# Nanobody design review: CASTOR ACT domain-containing protein

Target, CASTOR ACT domain-containing protein: MARMTLAVHSQLYSIHSFSPDASIAAEIFQQDMFFVGKTKDELSVVVPAELNLDSLEEESNWRCIEVIGPLGFSMTGILASVSGALADADISIFAISTFDTDYILVKRDKLSKAIIALKKKNYQITEY

Starting nanobody, numbered sequentially along the chain: EVQLVESGGGLVQAGGSLRLSCVASGIIFSNAMRAWYRQPPGNERDWVATIKRTITVYADSVKGRFTVSRDNAKNTLYLQMNSLEPEDTATYYCWDNRYDIWGQGTLVTVSS

All structures and effects described here come from computational prediction and may not reflect real binding.

## The binder loops facing target Y128 and F99

The first design carries R53G, and its predicted binding holds. In CDR2, R53 packs against and hydrogen-bonds to target Y128, whereas glycine makes no lasting contact. Binder N97 gains a hydrogen bond to the backbone of target D100. The arginine seems dispensable in this setting, but the starting design remains the running best.

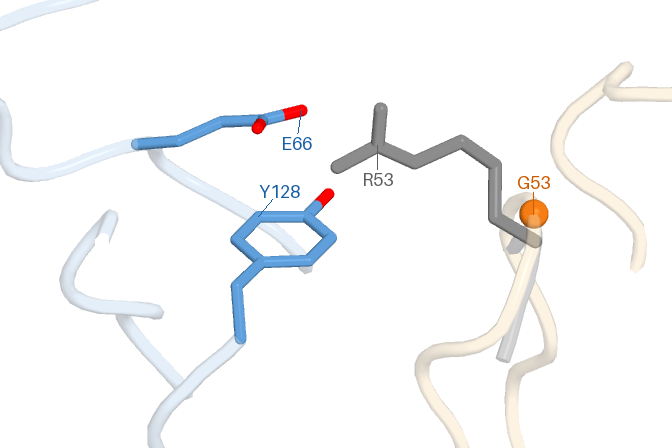
R53G near target E66 and Y128, with the old side chain gray, the new one orange and target residues blue. Only one of the repeated predictions is pictured each time, with dashes for its possible hydrogen bonds; the text counts only contacts that most of the models share.

What T54N+R98W does to predicted binding is weaken it. In the running best, T54 in CDR2 grazes target Y128, and R98 in CDR3 rests on target F99. The edited binder has no reliable placement, so neither edit can be singled out, and both are dropped.

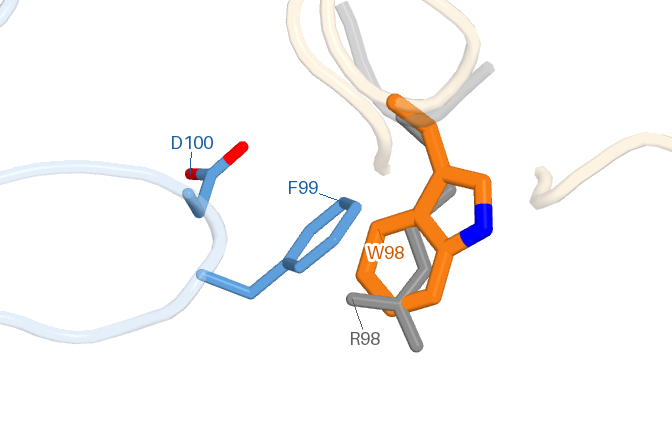
R98W beside target F99 and D100.

## CDR1 and CDR2 along target I68

Within the binder, M33N+K52H greatly increases predicted affinity. In CDR1, M33 packs against target L71, while its replacement hydrogen-bonds to the backbone of target I68. In CDR2, H52 trades the lysine's salt bridge with target E66 for a hydrogen bond and also packs against I68. Elsewhere, binder Y37 settles against target G72, and binder R53 and K63 hydrogen-bond to target Y103 and Q124, respectively.

Compact polar side chains may suit a strand edge with backbone groups to satisfy, though the credit belongs to the pair. This design becomes the running best.

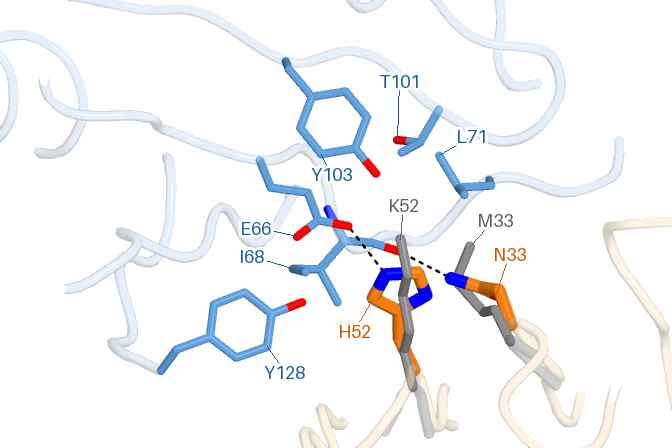
M33N+K52H among target E66, I68, L71, T101, Y103 and Y128.

H52F appears to impair modelled binding severely. Phenylalanine keeps the packing on target I68 and reaches target T101, but cannot hydrogen-bond to E66. Binder K63 also loses its bond to target Q124 and no longer sits near the like-charged target R3. Lysine and histidine both give E66 a polar partner, which is probably what the plain aromatic ring lacks. H52 stays.

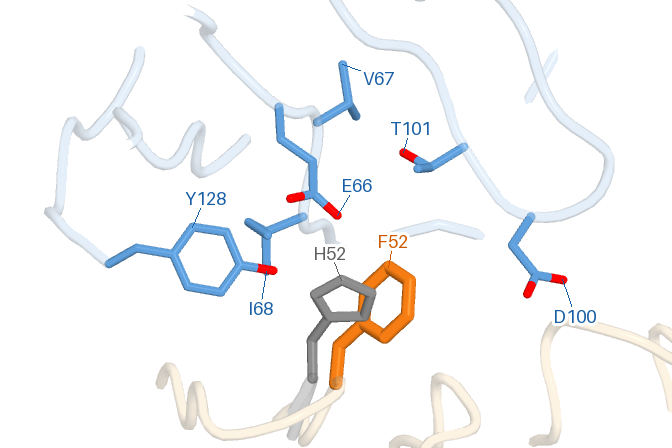
H52F among target E66, V67, I68, D100, T101 and Y128.

With V57A, predicted binding worsens. This CDR2 valine packs against target T5 and I68, and alanine reaches only T5. Binder Y37 shifts from target G72 to the L71 backbone, binder R53 loses target Y103, and binder I55 picks up target A7. The smaller side chain probably underfills its site, so the edit is dropped.

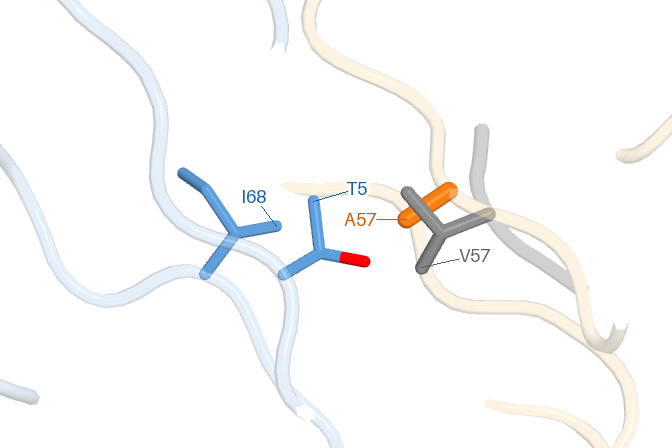
V57A beside target T5 and I68.

The effect of T50K+T54I is to weaken predicted binding sharply. Both CDR2 threonines make only glancing contact, T50 with target I68 and P70, and T54 with target Y128. The variant cannot be placed with confidence. A long, charged lysine may fit poorly against nonpolar I68 and P70, but its effect is not separated from that of T54I. Neither is kept.

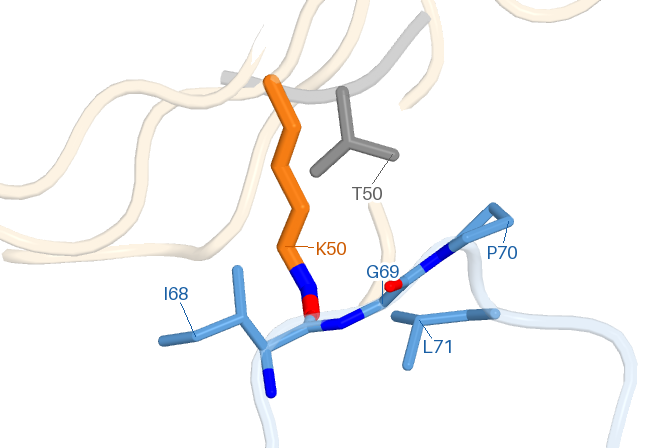
T50K beside target I68, G69, P70 and L71.

V57Y greatly decreases the binder's expected affinity. Valine's packing on target T5 and I68 gives way to a complex with no dependable arrangement. Taken with the alanine result, this suggests a site that needs filling but has no room for a tyrosine ring. V57 stays.

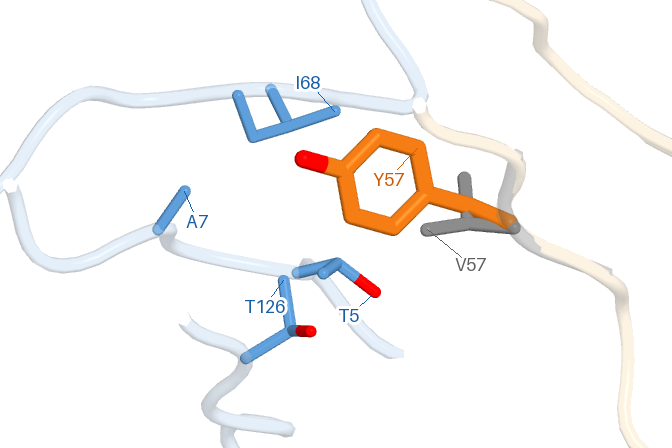
V57Y laid onto the earlier design's pose, with target T5, A7, I68 and T126.

## CDR3 and the CDR2 turn

W95V+R98I appears to do great harm to predicted binding. In the running best, W95 of CDR3 lies against target L71 and G72, while R98 packs on target F99 and forms a salt bridge with target D100. The variant has no trustworthy pose. Losing the broad ring, the charge pairing or both could be responsible, and the pair is dropped.

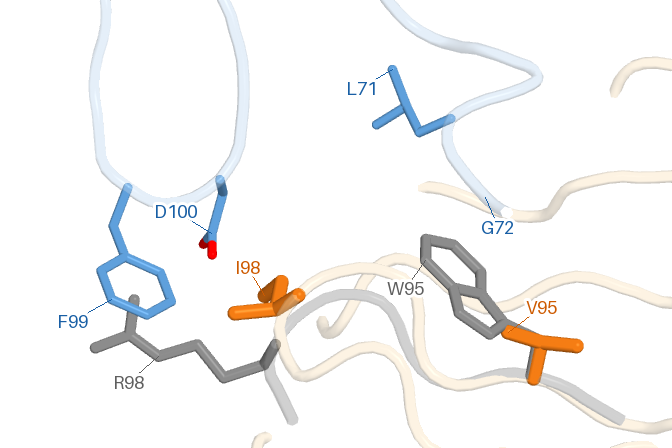
W95V+R98I laid onto the earlier design's pose, with target L71, G72, F99 and D100.

For I55T, the prediction is much worse binding. The CDR2 isoleucine nestles against target I68, T126 and Y128, and with threonine there is no convincing placement. A shorter, more polar side chain probably covers this largely hydrophobic patch poorly. I55 stays.

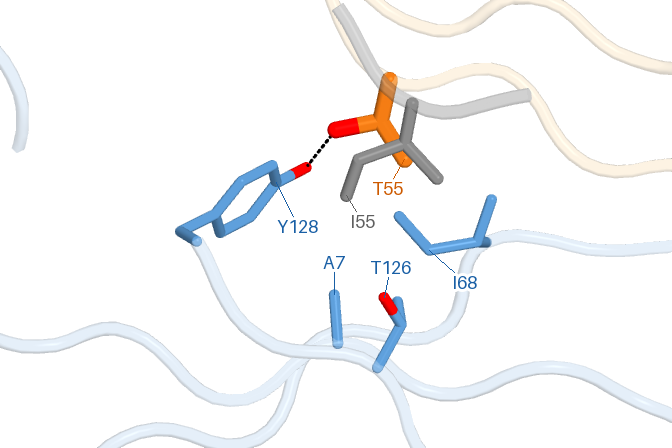
I55T among target A7, I68, T126 and Y128.

What T54E+R98H does to predicted binding is strengthen it. E54 packs against target Y128, which threonine only brushes. H98 keeps the contact with target F99 and replaces the salt bridge to target D100 with packing and a hydrogen bond. Binder R53 loses its bond to target Y103, and target R3 loses both its salt bridge with binder D60 and its like-charged neighbor, binder K63.

Histidine can offer a ring to F99 and a donor to D100, though the gain could equally come from E54. Both edits enter the running best.

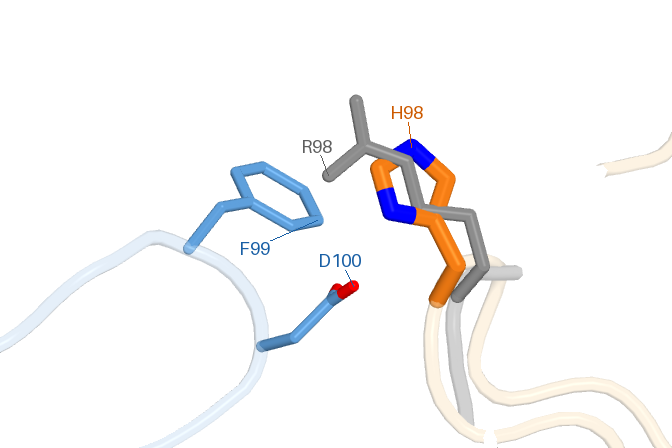
R98H beside target F99 and D100.

I55F brings a large decrease in predicted affinity. Phenylalanine retains target I68, T126 and Y128 and adds A7 and E127. Meanwhile, binder Y37 moves its hydrogen bond from the backbone of target G72 to that of L71 and packs against F73. The added contacts do not explain the loss, though the ring may nudge the binder out of its preferred seat. I55 again stays.

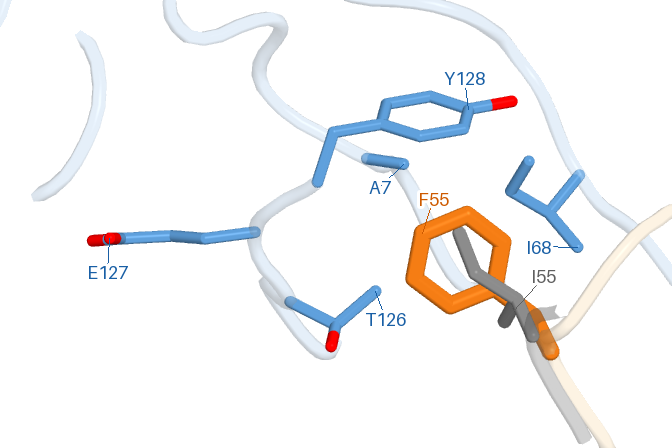
I55F among target A7, I68, T126, E127 and Y128.

V57I appears to improve modelled binding. Valine at this stage packs only against target T5, while isoleucine also reaches G69. Binder Y37 gains packing on target F73, and binder H52 gains a hydrogen bond to target Y128. The extra carbon plausibly fills space that alanine and valine leave open, without tyrosine's bulk. This design becomes the running best.

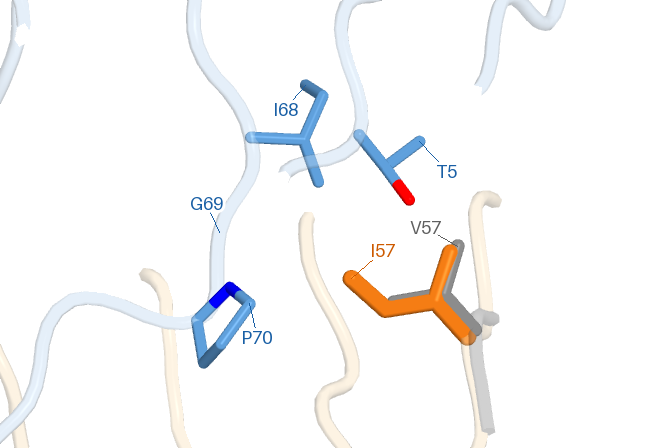
V57I beside target T5, I68, G69 and P70.

## CDR1 and its neighboring loops

With N33F+E54W, predicted binding worsens greatly. N33 hydrogen-bonds to the backbone of target I68 and E54 lies against target Y128, but the doubly aromatic variant has no reliable pose. Phenylalanine cannot make that hydrogen bond, and either ring might crowd the interface. Both edits are dropped.

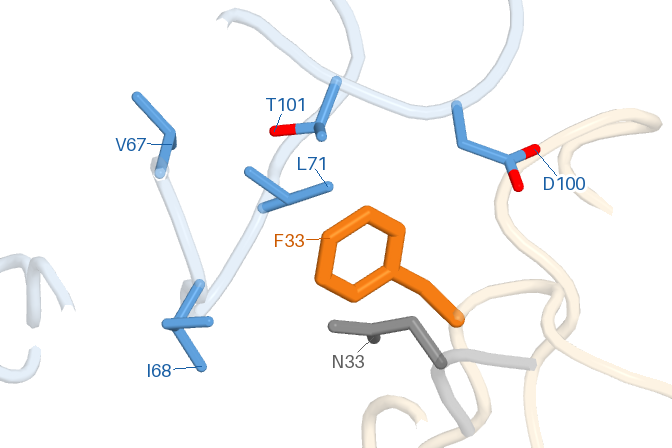
N33F among target V67, I68, L71, D100 and T101.

What I28T does to expected binding is weaken it. Neither residue at this CDR1 position touches the target consistently, yet binder H52 loses its hydrogen bond to target Y128. Any effect is presumably indirect, perhaps through loop shape. The edit is not kept.

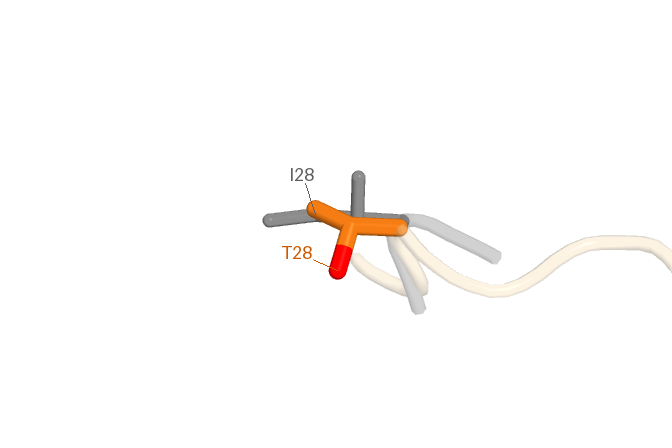
I28T, with no target residue close enough to be drawn.

Together, I28T+S30E leave predicted affinity about the same as in the running best. Neither CDR1 position holds a target contact before or after. S30E may offset the cost of I28T, but the contacts do not show how. The running best is unchanged.

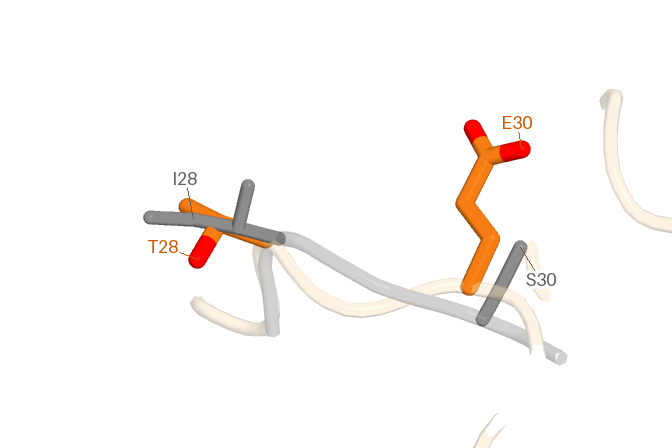
I28T+S30E, with no target residue near enough to be drawn.

T50K+D100L appears to impair predicted binding severely. Binder T50 skims target I68 and P70, while the binder's own D100, in CDR3, has no persistent target contact. The variant cannot be positioned confidently and is dropped. Both designs containing T50K fare very poorly, which casts suspicion on the lysine, although it is never tested alone.

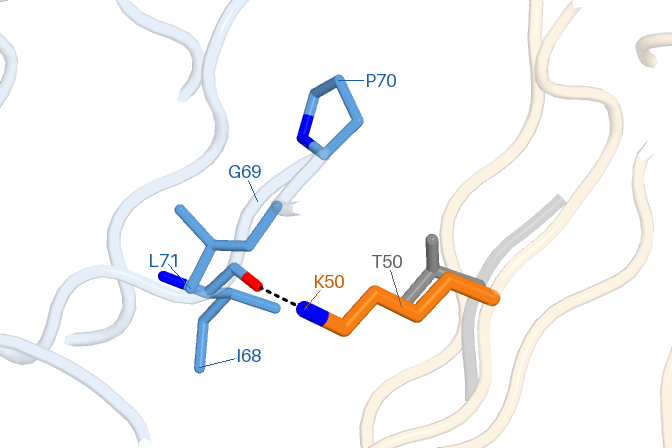
T50K near target I68, G69, P70 and L71.

## What this target wants from a binder

The overall best design carries M33N+K52H+T54E+V57I+R98H. Its interface is modelled with confidence, and its predicted binding is far better than that of the starting design.

Final sequence: EVQLVESGGGLVQAGGSLRLSCVASGIIFSNANRAWYRQPPGNERDWVATIHREITIYADSVKGRFTVSRDNAKNTLYLQMNSLEPEDTATYYCWDNHYDIWGQGTLVTVSS

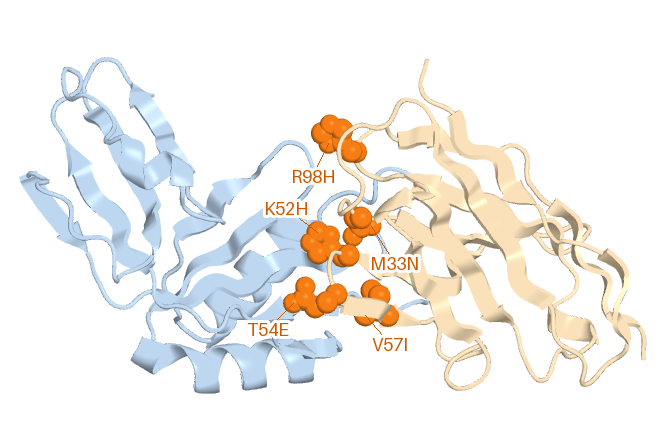
The whole final complex, with the target pale blue, the binder pale orange and side chains that differ from the start as orange spheres.

Along the target's E66–I68 strand, the predictions favor compact polar partners: binder N33 for the I68 backbone, and H52 for E66 and nearby Y128. Beside them, they favor mid-sized aliphatic side chains, with binder I55 against target I68, T126 and Y128, and I57 against target T5 and G69. They also favor binder E54 on target Y128 together with H98 on target F99 and D100, a pairing tested only as a unit.

The target's P70–F73 loop is covered by binder Y37, R45, W47, W95 and W102, a mostly aromatic surface. Only W95 is edited, and never alone, so keeping these rests mainly on their modelled contacts. Binder N97 adds a bond to the target D100 backbone. Binder R53 ends in a salt bridge with target E66, although it seems dispensable in the starting design.

The predictions argue against phenylalanine at binder position 52, threonine or phenylalanine at 55, alanine or tyrosine at 57, and I28T on its own. Less directly, they discourage lysine at 50 and the pairs T54N+R98W, W95V+R98I and N33F+E54W. Overall, they favor closely fitted side chains and satisfied polar groups over added bulk.